Interviewer: Which surface of the MmcQ protein does this minibinder cover? Here are the sequences.

Target: MNRGELESFIVENFGVDADYPWARYPTHAVFRHGDNRKWFALIMDVPRNRLGLQGAEPLAVLNVKCDPFLIGSLREEPGCFPAYHMSKDTWITVALDGSVADGMIAMLLDMSYQLTASKTRGSRTK

Starting binder: MKKTMKKVLKKYPELKEVYEKAKKKNPKEAAIMMDDIVQAAANGGSKELLESLIEVFIKFAKSQ

In silico complex, binder last:
């Protein structure tokens, strides 16, 4: 899944638009819950060498909040990294270059969404 | 006031006045922008991310 596909997926499946609050970093996007305004996904362009990869060209990445008990194992997966610009204790960085399966990205988004959701309005609409 | 907001205001004391000016202009937008700064700090946001948010907030408070 690339950046463009991911942005469309988030809009369609979570019903929220991206915000761009960083003037110095105009391509850094944040997705928030509509009710509590908490961040559940950030999309950034970062130089590959900032992630320990070869080269200096920009790589699109997703930051998501992660269950602390899973973070150690998840960041060992190909295409997953210790969080960039966010707390390494509670966030994980995921490459948007196709190295991570679409299904895994969708699962990580859902986990982040649930971890940041209001407890009184959970996932129900009924 | 949450502990994270107190830490942010201790490190960037000018934000207290900036927030008051921004609230007079647009209280809803000011609350959103201040909340973003607090969220960035609470989520371990880098100095670079935090300072960019603060810069935008200061410009917002000064604009007509």
């Amino acid at each position: 899944m690339n950046r463009g596909e991911l942005e469309s997926f988030i809009v369609e499946n979570f019903g929220v638009d991206a915000d761009y609050p960083w003037a110095r970093y105009p391509t850094h996007a944040v997705f928030r819950h509509g009710d509590n305004r908490k961040w559940f996904a950030l999309i950034m362009d970062v130089p590959r060498n900032r992630l320990g990869l070869q080269g200096a060209e920009p790589l699109a990445v997703l930051n998501v909040k992660c269950d602390p008990f899973l973070i150690g194992s998840l960041r060992e997966e190909p295409g997953c990294f210790p969080a960039y610009h966010m707390s390494k204790d509670t966030w994980i960085t995921v490459a948007l270059d196709g190295s991570v399966a679409d299904g895994m990205i969708a699962m990580l988004l859902d986990m982040s969404y649930q971890l940041t959701a209001s407890k009184t309005r959970g996932s129900r609409t009924k | 006031m949450k502990k994270t907001m107190k830490k942010v205001l201790k490190k960037y004391p000018e934000l207290k006045e900036v927030y008051e000016k921004a609230k007079k202009k647009n209280p809803k937008e000011a609350a959103i922008m201040m909340d973003d700064i607090v969220q960035a700090a609470a989520n371990g946001g880098s100095k670079e991310l935090l300072e960019s948010l603060i810069e935008v907030f200061i410009k917002f408070a000064k604009s007509q």

Designer: It covers a patch made mostly of loops, where the target's Trp22, Trp39, His85 and Trp91 mix with its basic Arg24, Arg32 and Arg37. The binder uses its third and fourth helices and the loop between them. Every structure and binding effect we discuss is a computed prediction, not an experimental finding.

Interviewer: What happens with the binder substitutions isoleucine 32 to phenylalanine and serine 52 to valine?

Designer: The isoleucine, on helix three, grazes target Arg37. The serine, on helix four, touches target Trp22 and Tyr25 and hydrogen-bonds to the Ala23 and Arg24 backbone. The modelled interface improves, making this mutant the current lead. Phenylalanine lies against target Arg32 and Arg37, while valine keeps the aromatic contacts without the hydrogen bonds. Added packing may explain the gain.

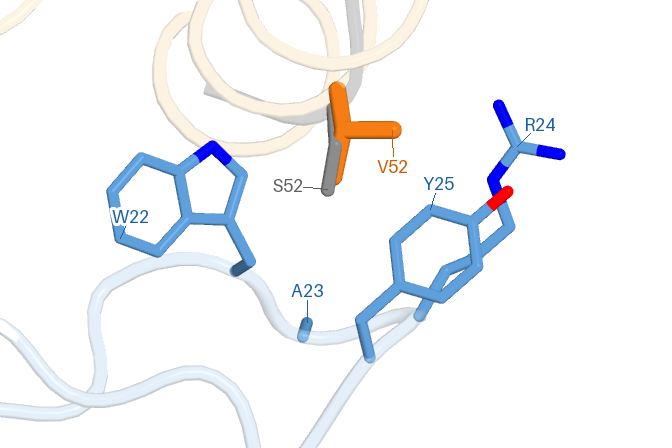
Serine 52 to valine, with the old side chain gray, the new one orange, and target Trp22, Ala23, Arg24 and Tyr25 blue. Dashes in these pictures mark polar contacts in a single prediction; some don't hold up in repeat predictions, and the text doesn't count them.

Interviewer: And lysine 6 to glutamate, glutamate 29 to lysine, glutamine 39 to tryptophan and valine 52 to aspartate?

Designer: The first two lack steady contacts. The glutamine meets target residues 37 to 39, and the valine target Trp22, Arg24 and Tyr25. This is predicted to improve binding, and all four carry forward. Tryptophan reaches target Thr116, and aspartate restores the backbone hydrogen bonds. Either could be responsible.

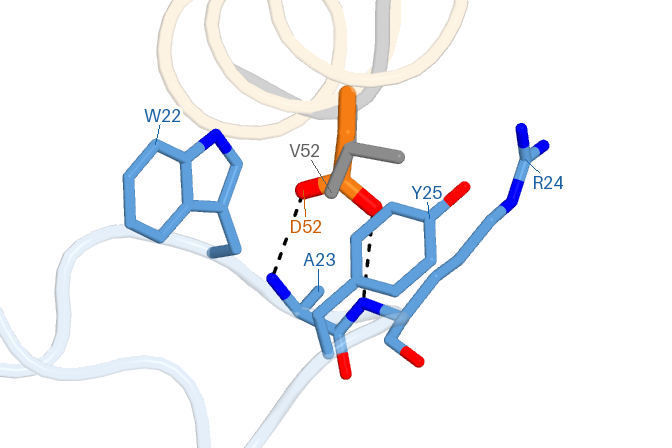
Valine 52 to aspartate beside target Trp22, Ala23, Arg24 and Tyr25.

Interviewer: What about tryptophan 39 to glutamine with aspartate 52 to isoleucine?

Designer: These replace the residues reaching target Thr116 and the Ala23 and Arg24 backbone. The modelled interface deteriorates. Glutamine bonds to the target's Arg37 backbone and isoleucine packs much as valine does, but both earlier interactions disappear, which probably explains the decline.

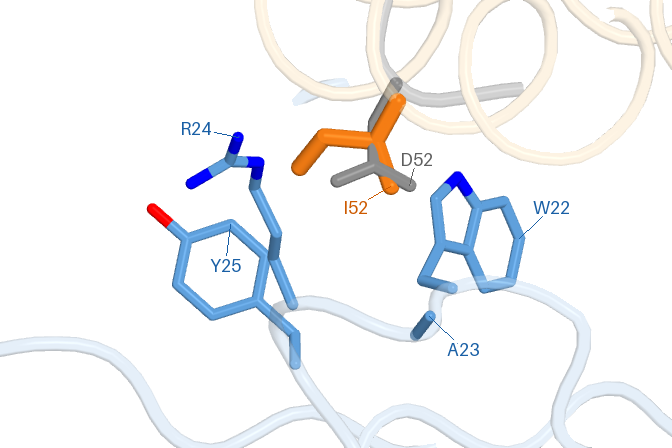
Aspartate 52 to isoleucine beside target Trp22, Ala23, Arg24 and Tyr25.

Interviewer: Phenylalanine 32 to isoleucine with serine 46 to asparagine?

Designer: The phenylalanine covers target Arg32 and Arg37, and the loop serine bonds to target His85. Predicted binding is essentially unchanged, so the current lead stays. Isoleucine still touches Arg37 and asparagine keeps the His85 bonds, suggesting both are adequate replacements.

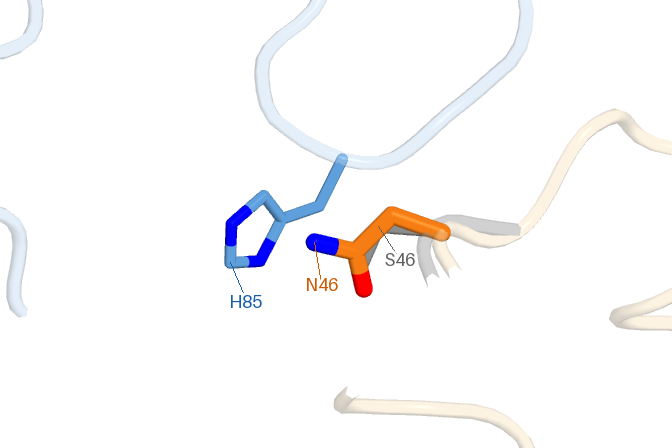
Serine 46 to asparagine beside target His85.

Interviewer: How about asparagine 43 to aspartate, leucine 53 to isoleucine, glutamate 55 to aspartate and valine 56 to asparagine?

Designer: On the target, the asparagine bonds to Lys65 and Trp91, leucine touches Pro21, Trp22 and Trp39, glutamate pairs with Arg24, and valine meets Ala23. The modelled interface deteriorates sharply. Binder Asp43 pairs with Lys65 but loses the Trp91 hydrogen bond, and polar Asn56 enters a nonpolar patch. Either may be costly.

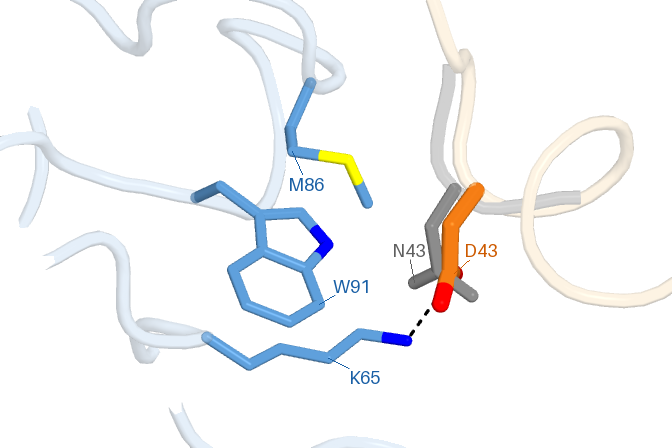
Asparagine 43 to aspartate among target Lys65, Met86 and Trp91.

Interviewer: Asparagine 43 to methionine, glutamate 48 to leucine, leucine 49 to methionine and valine 56 to methionine?

Designer: The asparagine bonds to target Lys65 and Trp91. Glutamate brushes target Tyr25 and His85, leucine touches those and Trp22, and valine meets Ala23. The mutant is predicted to impair binding greatly. The replacements all find packing, but position 43 loses its side-chain hydrogen bonds and 49 its backbone bond to target Trp22. Packing apparently cannot compensate.

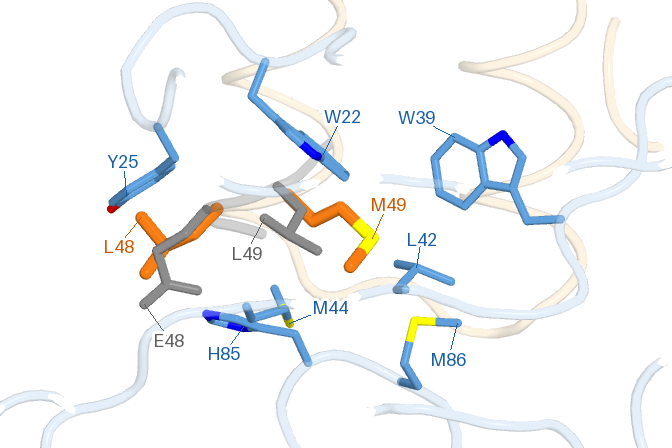
Leucine 49 to methionine and glutamate 48 to leucine near target Trp22, Tyr25 and His85.

Interviewer: And serine 46 to asparagine with leucine 53 to methionine?

Designer: The serine holds target His85, while the leucine rests against target Pro21, Trp22 and Trp39. Here the modelled interface deteriorates. Asparagine preserves the loop's bonds, so methionine's loss of Pro21 is the likelier cause.

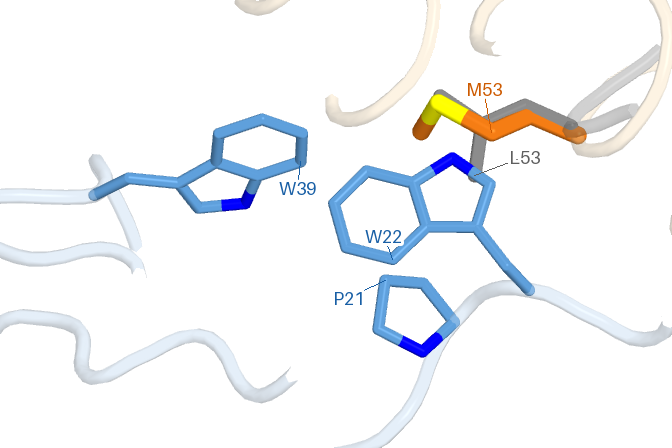
Leucine 53 to methionine beside target Pro21, Trp22 and Trp39.

Interviewer: Methionine 5 to arginine with alanine 40 to serine?

Designer: The methionine, on helix one, has no lasting target contact, and the alanine touches target Trp39. The pair is predicted to improve binding and joins the current lead. Serine touches the same tryptophan and arginine makes no steady contact, so the contacts don't explain this gain.

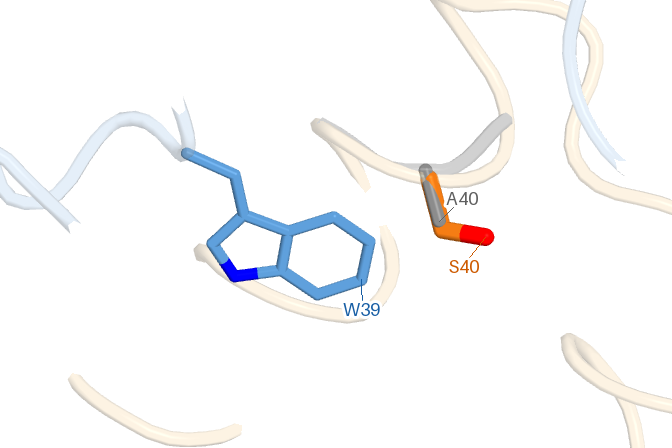
Alanine 40 to serine beside target Trp39.

Interviewer: What of aspartate 36 to tyrosine, tryptophan 39 to glutamine, serine 40 to tyrosine and leucine 49 to methionine?

Designer: The first three touch target Trp39, with aspartate also pairing with target Arg32. Leucine sits among target Trp22, Tyr25 and His85. The modelled interface deteriorates markedly. Both tyrosines find new partners and methionine reaches target His28, but the salt bridge goes. That loss, or crowding around target Trp39, may outweigh the additions.

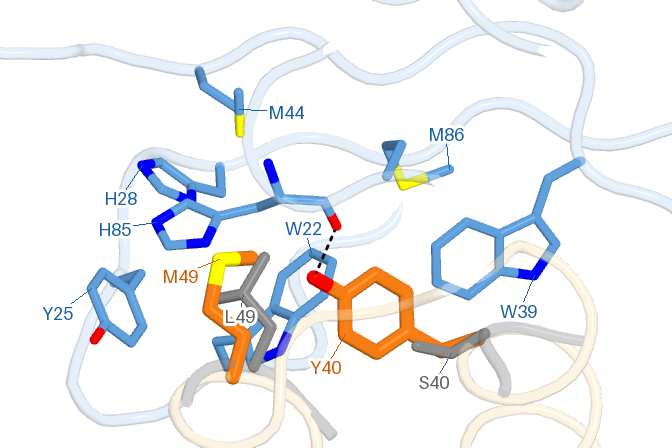
Leucine 49 to methionine and serine 40 to tyrosine near target Trp22, Trp39 and His85.

Interviewer: Phenylalanine 32 to arginine with tryptophan 39 to glutamine?

Designer: The phenylalanine lies on target Arg32 and Arg37, the tryptophan on target Lys38, Trp39 and Thr116. Predicted binding is severely impaired. The new arginine pairs with target Asp19 but sits near target Arg32, and glutamine misses Thr116. Charge repulsion and lost packing plausibly combine.

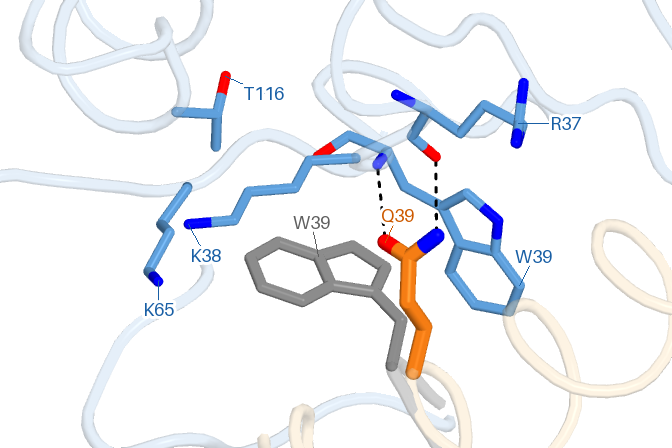
Tryptophan 39 to glutamine near target Lys38, Trp39 and Thr116.

Interviewer: Glycine 44 to isoleucine, glutamate 48 to lysine, leucine 49 to glutamate and leucine 53 to valine?

Designer: The loop glycine skims target residues 85 to 87, glutamate bonds to target Tyr25, and both leucines touch target Trp22. The modelled interface deteriorates greatly, and the binder cannot be placed reliably. Burying a charge at position 49 could contribute, but that is conjecture.

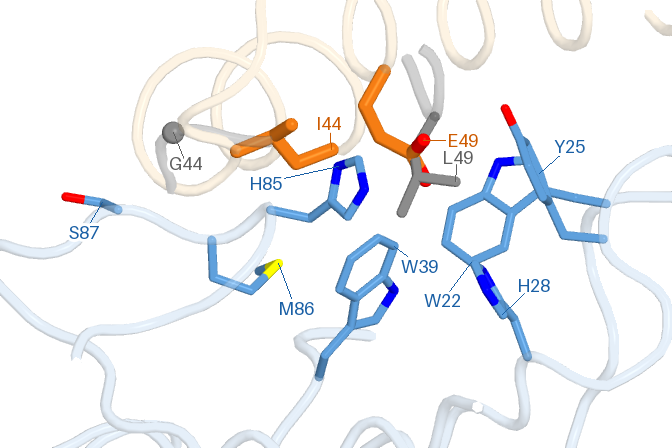
Leucine 49 to glutamate and glycine 44 to isoleucine near target Trp22, His85 and Ser87.

Interviewer: And asparagine 43 to leucine with leucine 49 to phenylalanine?

Designer: The asparagine bonds to target Lys65 and Trp91, and the leucine meets target Trp22, Tyr25 and His85. This is predicted to impair binding substantially. Phenylalanine reaches further, to target His28, Met44 and Met86, but the Lys65 bond goes and binder Trp39 leaves target Trp39. Helix three may be displaced.

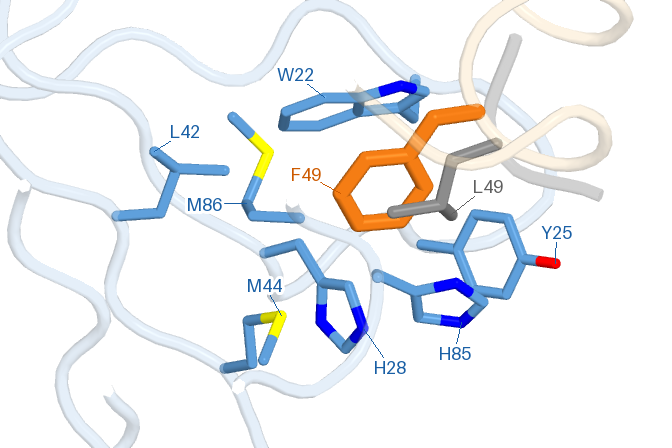
Leucine 49 to phenylalanine among target Trp22, His28, Met44 and His85.

Interviewer: Aspartate 36 to serine with asparagine 43 to tryptophan?

Designer: The aspartate engages target Arg32 and Trp39, the asparagine target Lys65, Ser87 and Trp91. The modelled interface deteriorates badly, leaving no trustworthy arrangement to inspect. Removing both polar anchors is a plausible cause.

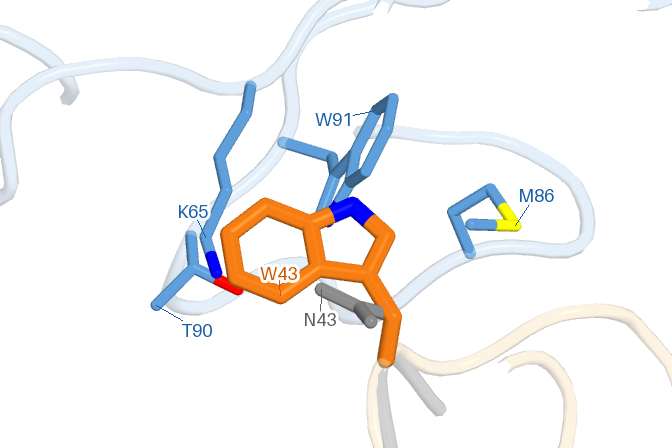
Asparagine 43 to tryptophan, overlaid on the current lead's pose, near target Lys65, Met86 and Trp91.

Interviewer: What about tryptophan 39 to valine with aspartate 52 to tyrosine?

Designer: The tryptophan spans target Lys38, Trp39 and Thr116. The aspartate holds the target backbone and, in the current lead, pairs with target Arg24. Predicted binding is heavily impaired, and the binder's placement is uncertain. Valine may be too short, and tyrosine too bulky.

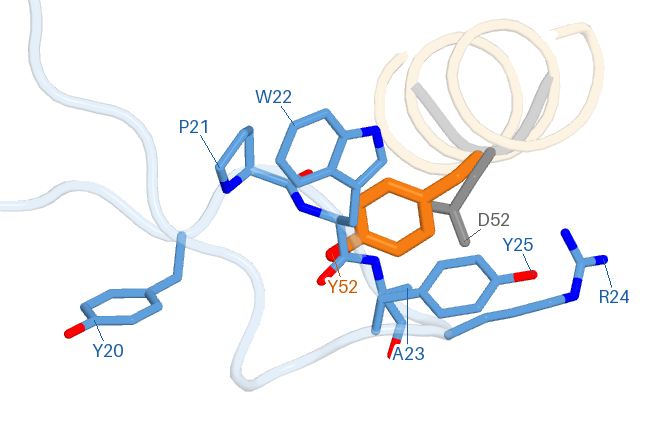
Aspartate 52 to tyrosine, overlaid on the current lead's pose, near target Trp22, Ala23 and Arg24.

Interviewer: Phenylalanine 32 to aspartate, asparagine 43 to glutamine, aspartate 52 to glutamate and glutamate 55 to methionine?

Designer: On the target, phenylalanine covers Arg32 and Arg37, asparagine bonds to Lys65 and Trp91, and both acids pair with Arg24. The modelled interface deteriorates steeply. Binder Gln43 and Glu52 keep their bonds and Asp32 pairs with target Arg37, but Met55 loses contact. Lost packing, the broken salt bridge or strain from longer side chains may matter.

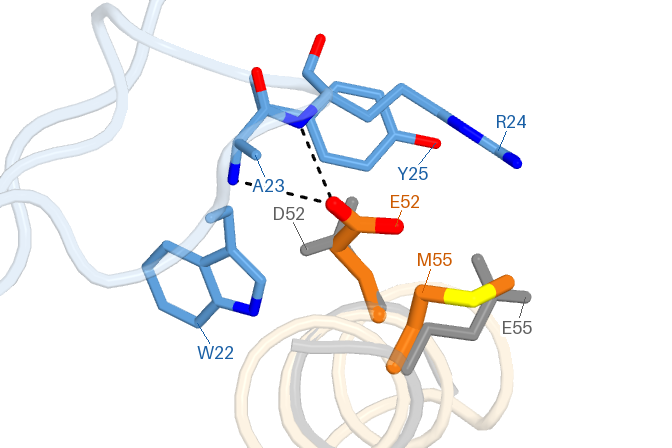
Aspartate 52 to glutamate and glutamate 55 to methionine near target Trp22, Arg24 and Tyr25.

Interviewer: Asparagine 43 to isoleucine with valine 56 to leucine?

Designer: The asparagine bonds to target Lys65 and Trp91, and the valine touches target Ala23. The pair is predicted to impair binding strongly. Leucine adds target Trp22, while isoleucine meets target Trp39, Met86 and Trp91 without side-chain hydrogen bonds, probably the greater cost.

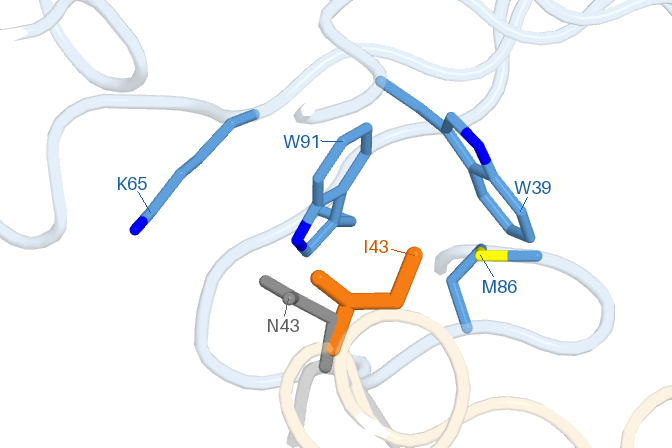
Asparagine 43 to isoleucine among target Trp39, Lys65, Met86 and Trp91.

Interviewer: Valine 8 to isoleucine, tryptophan 39 to glutamine, serine 40 to valine and valine 56 to alanine?

Designer: Position 8 lacks steady contacts, 39 and 40 touch target Trp39, and 56 touches target Ala23. The modelled interface deteriorates considerably. Binder Val40 keeps its contact, but glutamine misses target Thr116 and alanine falls short of Ala23, suggesting too little packing.

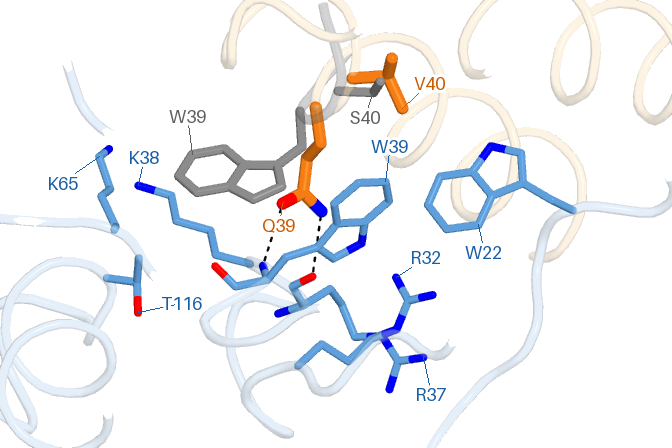
Tryptophan 39 to glutamine and serine 40 to valine near target Lys38, Trp39 and Thr116.

Interviewer: And phenylalanine 32 to glutamate, aspartate 36 to tyrosine, serine 46 to aspartate and aspartate 52 to glutamate?

Designer: The first two meet target Arg32, the serine target His85, and the last target Ala23 and Arg24. Predicted binding is greatly impaired. The His85 bonds survive, but binder Glu32 hardly makes contact, Tyr36 trades the salt bridge for a bond to target Asp19, and Glu52 loses the Ala23 bond. These losses may add up.

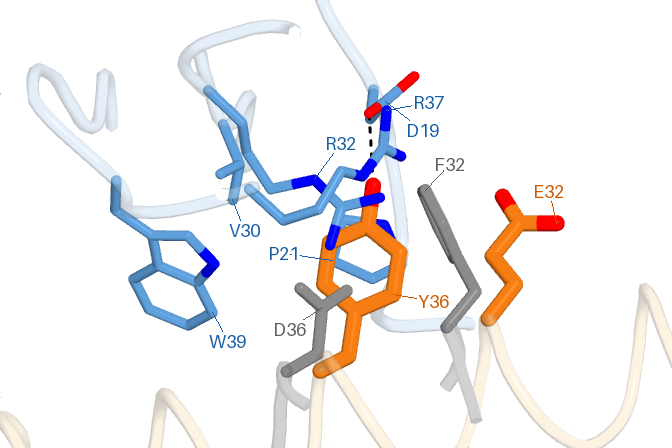
Aspartate 36 to tyrosine and phenylalanine 32 to glutamate near target Asp19, Arg32 and Trp39.

Interviewer: Phenylalanine 32 to aspartate with glycine 44 to histidine?

Designer: The phenylalanine covers target Arg32 and Arg37, and the glycine skims target residues 85 to 87. The modelled interface deteriorates sharply. Aspartate pairs with Arg37 and histidine touches target Ser87, but binder Lys28 comes near Arg37. Repulsion, lost packing or a strained loop could be responsible.

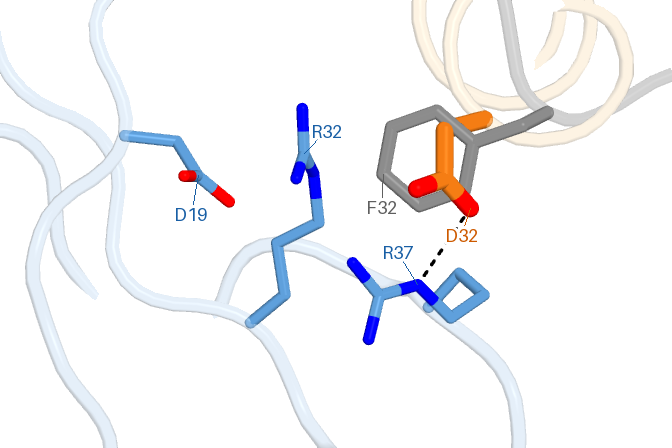
Phenylalanine 32 to aspartate near target Asp19, Arg32 and Arg37.

Interviewer: Which design comes out best overall?

Designer: The one carrying methionine 5 to arginine, lysine 6 to glutamate, glutamate 29 to lysine, isoleucine 32 to phenylalanine, glutamine 39 to tryptophan, alanine 40 to serine and serine 52 to aspartate. Its interface is confidently modelled, and its predicted binding is far better than at the start.

Final binder: MKKTREKVLKKYPELKEVYEKAKKKNPKKAAFMMDDIVWSAANGGSKELLEDLIEVFIKFAKSQ

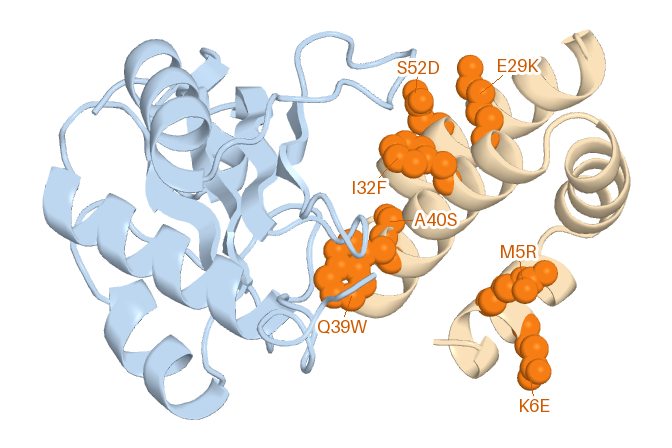
The final complex, with the target pale blue, the binder pale orange and changed side chains as orange spheres.

Interviewer: So what does this target want from a binder?

Designer: The predictions favor short polar anchors surrounded by packing. The binder's anchors are Asp36 against target Arg32 and Trp39, Asn43 against Lys65 and Trp91, Ser46 against His85, and Asp52 and Glu55 against Arg24. For packing, they favor phenylalanine or perhaps isoleucine at binder position 32, tryptophan at 39, leucines at 49 and 53, and valine at 56, with small residues at 40 and 44.

They disfavor charge at 32 and trading polar anchors for bulk, and every mutant replacing binder Asn43 fares far worse. Because the substitutions always come in groups, each of these preferences remains an inference.